# Designing an antibody Fv against a VbhA antitoxin domain

The target is an antitoxin VbhA domain-containing protein, possibly a single domain of it: MYANHEYKSSGIFLDKDIDIVKTAYEAVVSGERDPALSRADVARYVLKMYDRGVVNPSKLQQLAALYFRTKLRVG

The starting binder is an antibody Fv: VH: QVQLQQPGAELVKPGASVKLSCKASGYTFTIYDMNWVKQRPGQGLEWIGNIFPASGSTNYNERFKSKATLTVDTSSSTAYMQLSSLTSDDSAVYYCARESVTLGGLDYWGQGTLVTVSA VL: EIVMTQAAPSVPVTPGESVSISCRSSKSLVDLFGSSMLYWFLQRPGQSPQLLIYRASNRFSGVPDRFSGSGSGTAFTLRISRVEAEDVGVYYCLQSLQEPFTFGAGTKLELK

Folding the sequences together gives this model.
Amino acid sequence: MYANHEYKSSGIFLDKDIDIVKTAYEAVVSGERDPALSRADVARYVLKMYDRGVVNPSKLQQLAALYFRTKLRVG
Amino acid sequence: QVQLQQPGAELVKPGASVKLSCKASGYTFTIYDMNWVKQRPGQGLEWIGNIFPASGSTNYNERFKSKATLTVDTSSSTAYMQLSSLTSDDSAVYYCARESVTLGGLDYWGQGTLVTVSA
Amino acid sequence: EIVMTQAAPSVPVTPGESVSISCRSSKSLVDLFGSSMLYWFLQRPGQSPQLLIYRASNRFSGVPDRFSGSGSGTAFTLRISRVEAEDVGVYYCLQSLQEPFTFGAGTKLELK
């Protein structure tokens, strides 16, 4: 069963979901040295994208990293 | 120079369908949600739904779930909304708007497409 | 569904005056990180809406500092100091705490 998609649609997260989100969050925070980086914003983005169907851990990390690198470079 | 380009107007007949476009430029299209908003003449704003281009995941306001279909073409950085079974109640301006998760709001808007449903 | 209420449909103003526009939500807009997910937009005549204030109190890029937002939870205020002619239009609040995102009905700022 694709429970992550169902839970994402309902807004309910299991412990597995929390681990995936936390891992992606930590990967972005540890990889960015810009003092303007908001940890709350990283958490918001990762949670939102997980809820939006980006449930593969590697893909989630890649998209989140791209978002914060691109956001910071563009301004 | 984030830009969302929409056609200015569409004239359509009752019962037909129309597919509205929103071409994005100046940012990475795939990593921001795209939202659609309806505004009937002289009235307020009504959220239709959104789509996340990287996954194709959609959310719809229940009032529009049987009316609107959201899609994207990532190769052309274009979002689409198809409106079906058009009636006069569908005559409105339809905006696309980018959602910024770090701001949590609709930070950049297209200029809107005026859809006129007329016999 | 969260109902957003802007009780005043219009507010008359003389250029140079300061005004406040109110918005209330039917439930708290505070998210998991303590921010109120409340936004203010201006729609000038014939234009699309433009973002002014995000998360209740933060000015969006390029927005003059005569615009300020305050409030939290369920009650919010947009203040415009020293109103200019180009500030006329309709002001909308929006919540993005939960879907469907919902707008207030708008408050029209009009010159006297």

The site is mostly helical, covering parts of target A40 to R52 and L63 to K71, along with loop residues G53 and V54. Binder residues are marked heavy or light, and unmarked residues belong to the target. Numbering is sequential along each chain rather than following an antibody scheme.

Nothing here is measured; all structures and effects are predicted. Each trial is built on and compared with the working design, the best so far.

## 1. Heavy G26P and light R55Y

Heavy G26, in CDR-H1, makes no stable target contact. Light R55, in CDR-L2, forms a salt bridge with D41 but lies near the like charge of R44. According to the structural model, the pair increases binding, and both changes enter the working design.

Light Y55 only grazes D41 and R44, heavy P26 stays clear of the target, and heavy T102 loses a hydrogen bond to Y67. Relief of charge repulsion or a stiffer CDR-H1 could explain the gain.

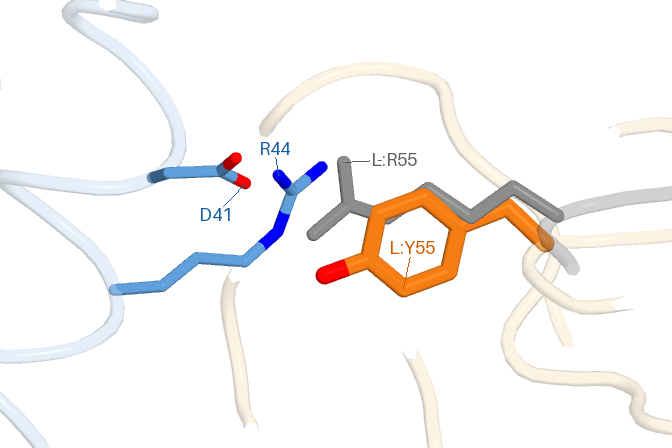
Light R55Y beside D41 and R44, with the old side chain gray, the new one orange and target residues blue. These views use one predicted model apiece and draw its polar contacts as dashes; only those that persist from model to model count as bonds in the text.

## 2. Heavy I51L and light F33L

Heavy I51, in CDR-H2, brushes R52, while light F33, in CDR-L1, lies against Y2, A40, A43 and R44. With these changes, the binder is predicted to hold the target much less firmly, and both are dropped.

Light L33 reaches only A40 and R44, suggesting that leucine covers this helix face less well than a flat ring. Heavy L51 still brushes R52 but may share the blame.

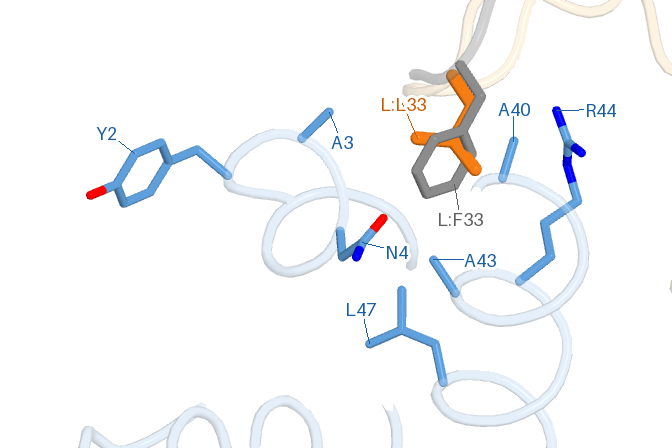
Light F33L with target residues including Y2, A40, A43 and R44.

## 3. Heavy T102P

Heavy T102, in CDR-H3, rests against D41, Y67, F68 and K71. Predicted engagement of the target persists about unchanged with proline, so threonine stays.

Heavy P102 keeps only D41, and heavy V101 leaves R44 and Y45. Meanwhile heavy L103 meets K48 and light F33 reaches L47, so gains and losses may cancel.

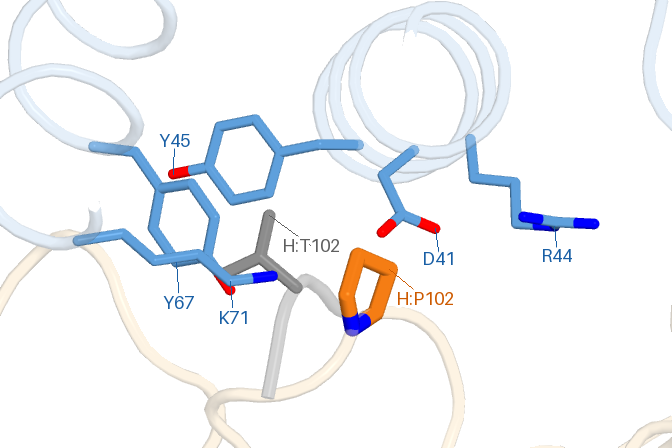
Heavy T102P near D41, Y67 and K71, with the earlier binder overlaid on the new pose.

## 4. Heavy Y32H

Heavy Y32, in CDR-H1, packs against Y67. According to the model, histidine sharply decreases binding, and it is not kept.

The variant cannot be placed reliably, so its contacts are unknown. A smaller, more polar ring is plausibly a poorer partner for Y67.

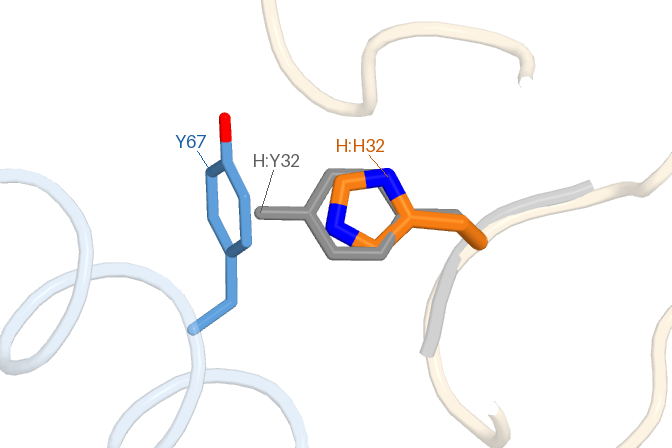
Heavy Y32H beside Y67.

## 5. Light D31E and light F33M

Light D31, in CDR-L1, pairs with the charge of R44, and light F33 covers Y2, A40, A43 and R44. With this pair, the binder is expected to hold the target less firmly, and the working design stands.

Light E31 preserves the salt bridge, but light M33 touches only A40 and R44. Losing the ring is a likely cost, although the longer acid and shifted CDR-H3 contacts may also matter.

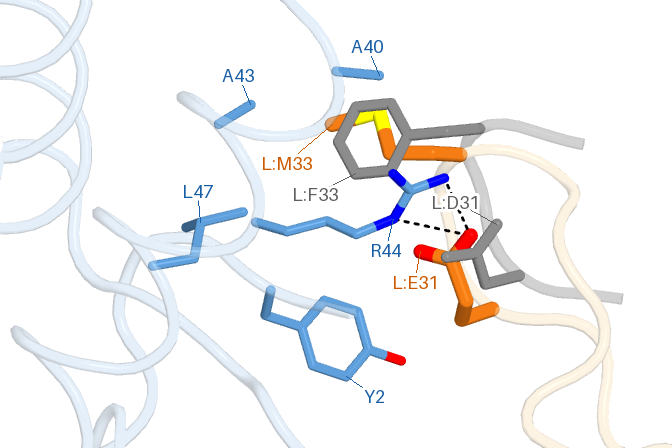
Light D31E and light F33M near A40, A43 and R44.

## 6. Heavy F52Q and heavy N59R

In CDR-H2, heavy F52 sits against M49, R52 and V54, and heavy N59 just reaches R52. Computed engagement of the target wanes steeply, and neither change is retained.

No dependable pose emerges. Glutamine may be too polar for the patch around M49, and the added arginine may repel R52.

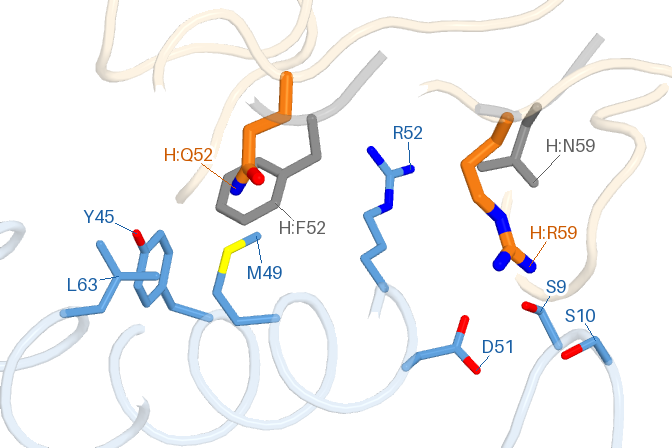
Heavy F52Q and heavy N59R with target residues including Y45, M49 and R52.

## 7. Heavy T102I and light F33R

Heavy T102 contacts D41, Y67, F68 and K71, while light F33 lies on Y2, A40, A43 and R44. The model indicates that these changes greatly decrease binding, so both are discarded.

The placement is uncertain. Arginine would replace a nonpolar ring with positive charge next to R44, and isoleucine might crowd CDR-H3.

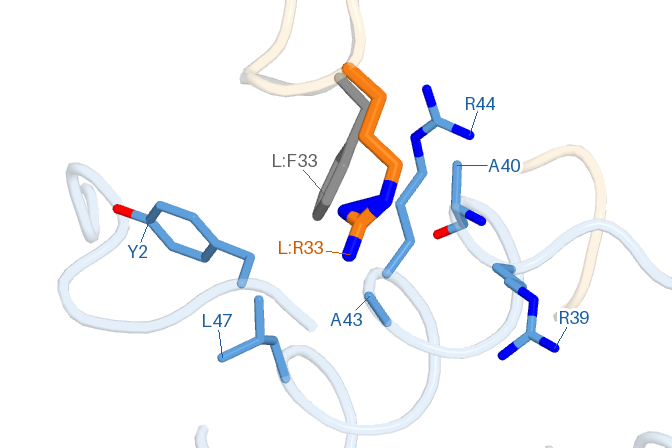
Light F33R near A40, R44 and L47, with the variant overlaid on the earlier pose.

## 8. Heavy T102G

This change removes the threonine side chain that touches D41, Y67, F68 and K71. With glycine, the binder is predicted to hold the target more firmly, and this becomes the working design.

Heavy G102 barely meets D41. Heavy S100 switches its hydrogen bond from Y67 to K71, and light F33 gains L47, although heavy R98 now lies near the like charge of K71. Since proline also sheds contacts here at no clear cost, threonine's packing seems dispensable, and glycine may let the loop settle better.

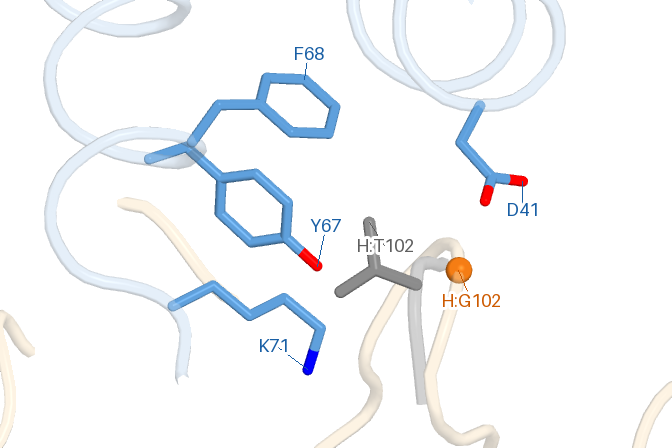
Heavy T102G with D41, Y67, F68 and K71.

## 9. Heavy F52Y and light Y55F

Heavy F52 contacts M49, R52 and V54. Light Y55 by now hydrogen-bonds to D41 and leans on R44. Modelled engagement by this variant falls sharply, and the working design is unchanged.

There is no trustworthy pose to inspect. One change adds a hydroxyl at a largely nonpolar patch, and the other removes the hydroxyl that bonds to D41; either could be costly.

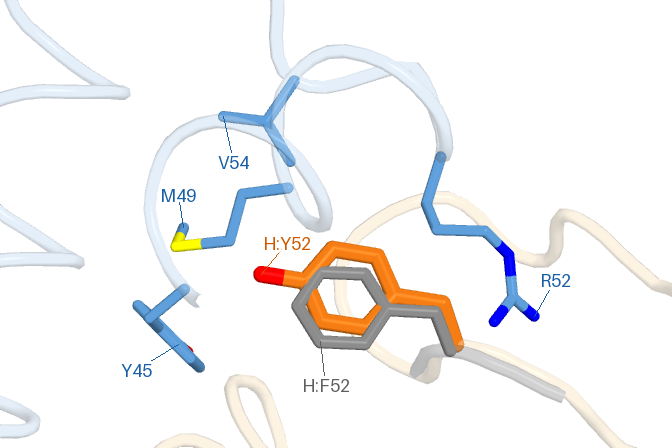
Heavy F52Y near M49, R52 and V54, with the variant overlaid on the earlier pose.

## 10. Heavy D33R and heavy S57G

Heavy D33, in CDR-H1, forms salt bridges with K48 and R52. Heavy S57, in CDR-H2, rests on R52 and hydrogen-bonds to it. According to the model, the pair strongly decreases binding, and it is set aside.

The complex is too uncertain to read. Arginine would probably turn attraction to K48 and R52 into repulsion, while glycine removes a hydrogen-bonding side chain.

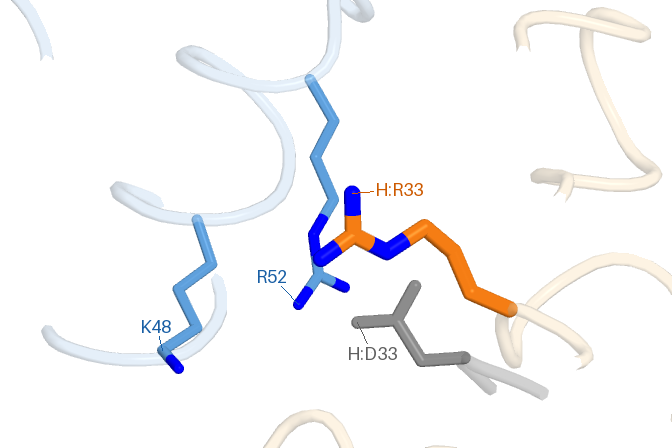
Heavy D33R with K48 and R52.

## 11. Light L32E

Light L32, in CDR-L1, touches A3 and Y7 near the target's N-terminus. With glutamate, the binder is expected to hold the target about as firmly, and leucine remains.

Light E32 makes no lasting target contact, which suggests that this peripheral packing contributes little.

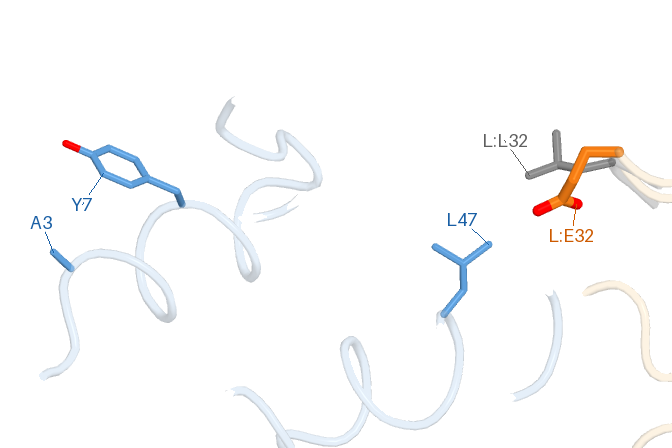
Light L32E with A3, Y7 and L47.

## 12. Heavy I31L and heavy F52L

Heavy I31, in CDR-H1, packs against L63, L66 and Y67, and its backbone hydrogen-bonds to Y45. Heavy F52 covers M49, R52 and V54. Predicted engagement intensifies, and both leucines join the working design.

Heavy L31 keeps the same partners, while heavy L52 retains M49 and R52 but gives up V54. The contacts do not explain the gain; either leucine may simply fit its nonpolar surroundings better.

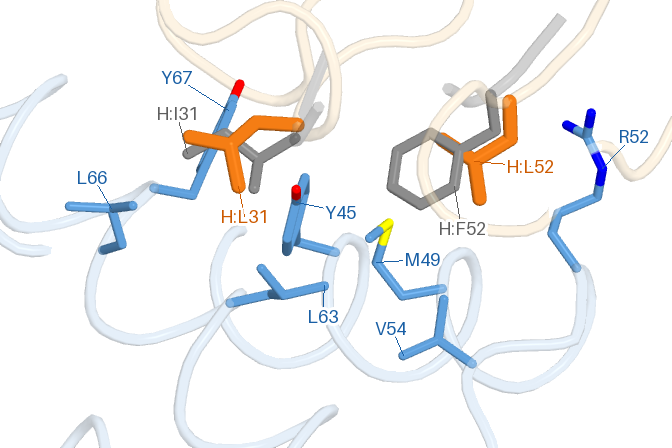
Heavy I31L and heavy F52L with Y45, M49, R52, V54, L63, L66 and Y67.

## 13. Heavy L52W and heavy S100M

Heavy L52 sits on M49 and R52, and heavy S100, in CDR-H3, hydrogen-bonds to K71. In the structural model, these changes greatly decrease binding, and neither is carried forward.

Heavy W52 reaches V54 as well, but heavy M100 only skims Y67 and the pose shifts. Heavy L31 loses Y45 and L63, and heavy D33 loses its salt bridge to K48. The added bulk at either position may push the binder off these contacts.

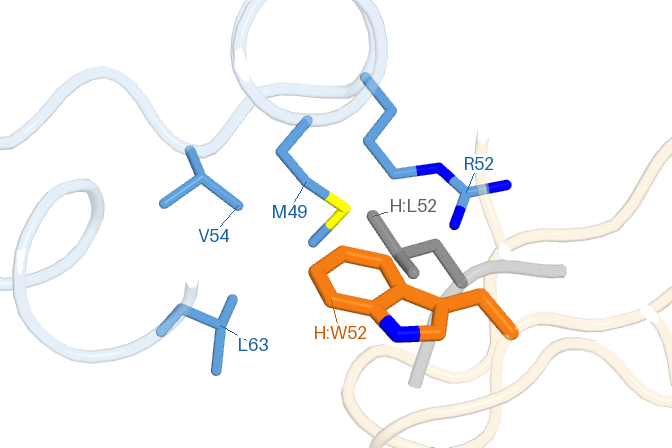
Heavy L52W with M49, R52, V54 and L63.

## 14. Heavy I51Y and light F33E

Heavy I51 grazes R52, and light F33 now spans A40, A43, R44 and L47. With this pair, the binder is predicted to hold the target far less firmly, so both are rejected.

Heavy Y51 still only grazes R52. Light E33 keeps A40 and R44 but forms no salt bridge, and heavy S100 loses its bond to K71. Reduced nonpolar coverage again seems likely, though tyrosine could also disturb CDR-H2.

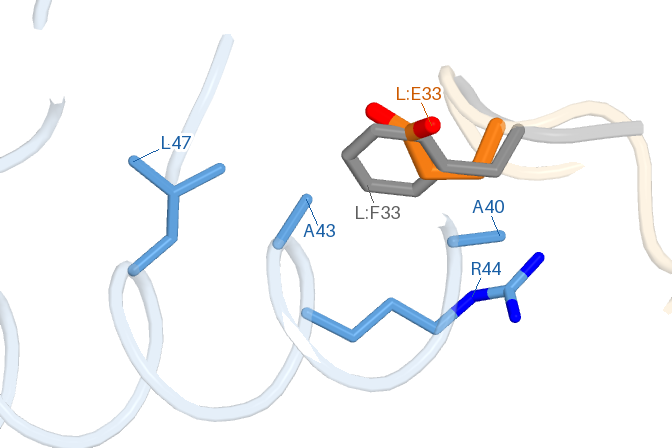
Light F33E with A40, A43, R44 and L47.

## 15. Heavy T58L

Heavy T58, in CDR-H2, has only a glancing contact with R52. Computed engagement stays about the same with leucine, and the change is not adopted.

Heavy L58 is equally marginal, so this side chain probably has little role at the interface.

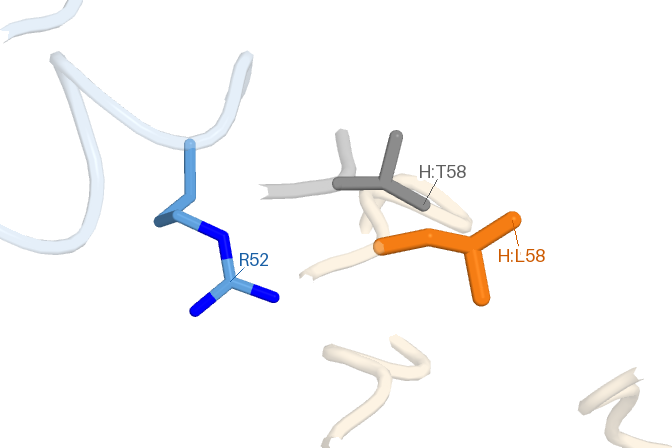
Heavy T58L beside R52.

## 16. Heavy A54V and light M37Q

Heavy A54, in CDR-H2, lightly touches M49, V54 and L63, and light M37, in CDR-L1, brushes R44. According to the model, the pair leaves binding essentially unaffected, and the working design stands.

Both new residues stay at the edge, with heavy V54 also grazing K59. Heavy N50 loses its hydrogen bond to R52 and heavy S55 leaves G53, without an evident net cost.

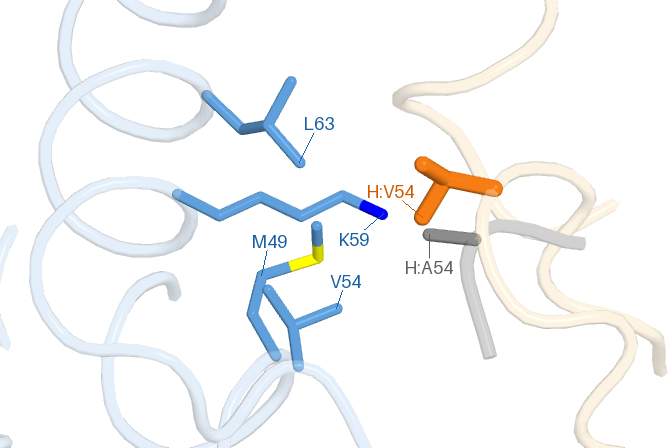
Heavy A54V with M49, V54, K59 and L63.

## 17. Heavy L52E and light Y55E

Heavy L52 packs against M49 and R52, while light Y55 bonds to D41 and rests on R44. With the glutamates, the binder is expected to hold the target much less firmly, and both are dropped.

No reliable pose is found. Although each acid would have a target arginine nearby, heavy E52 would bring charge against M49, and light E55 could repel D41.

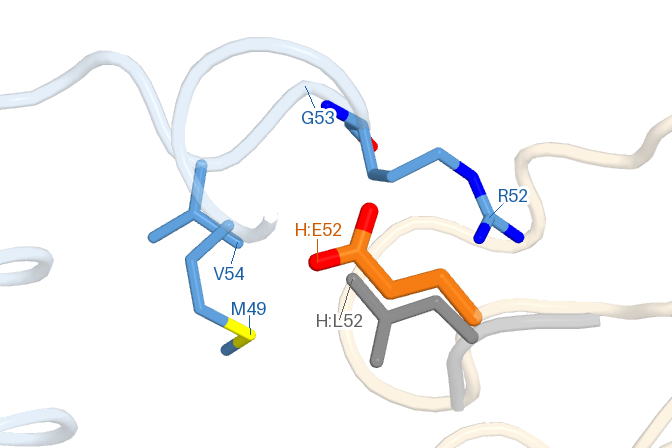
Heavy L52E near M49, R52, G53 and V54, with the variant overlaid on the earlier pose.

## The final design

The best design comes from trial 12 and carries heavy G26P, I31L, F52L and T102G, plus light R55Y. It is predicted to bind far better than the start, with a confidently modelled interface.

Its sequence is: VH: QVQLQQPGAELVKPGASVKLSCKASPYTFTLYDMNWVKQRPGQGLEWIGNILPASGSTNYNERFKSKATLTVDTSSSTAYMQLSSLTSDDSAVYYCARESVGLGGLDYWGQGTLVTVSA VL: EIVMTQAAPSVPVTPGESVSISCRSSKSLVDLFGSSMLYWFLQRPGQSPQLLIYYASNRFSGVPDRFSGSGSGTAFTLRISRVEAEDVGVYYCLQSLQEPFTFGAGTKLELK

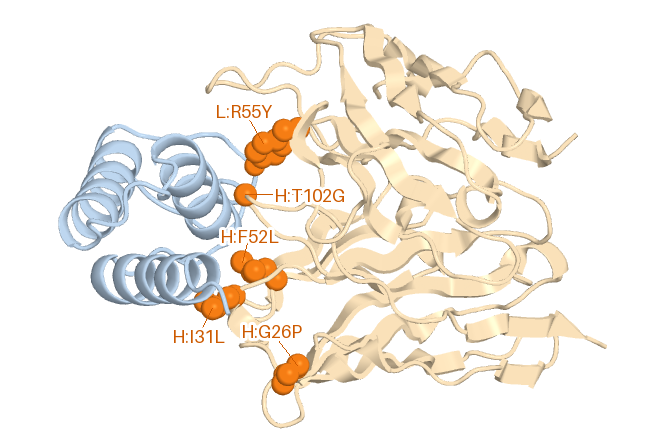
The final complex, with the target pale blue, the binder pale orange and side chains that differ from the start shown as orange spheres.

## What the target wants from a binder

The predictions favor acids and hydrogen-bonding groups at the target's basic residues. Heavy D33 pairs with K48 and R52, with heavy N50, S55 and S57 also bonding to R52. Light D31 and S35 engage R44, and heavy S100 reaches K71. Where D41 and R44 lie together, the favored designs place a neutral tyrosine at light 55.

The nonpolar surfaces call for well-fitted side chains: heavy L31 against L63, L66 and Y67, heavy Y32 against Y67, heavy L52 against M49, and light F33 across A40, A43, R44 and L47. In CDR-H3, heavy V101 packs among D41, R44, Y45 and K48, and glycine is favored at heavy 102. Light 32 and heavy 58 appear tolerant.

The predictions argue against histidine at heavy 32. They also caution against replacing light F33 or Y55, putting polar or oversized residues at heavy 52, and bringing positive charge toward R44, K48 or R52, though these lessons rest on paired changes and are less certain.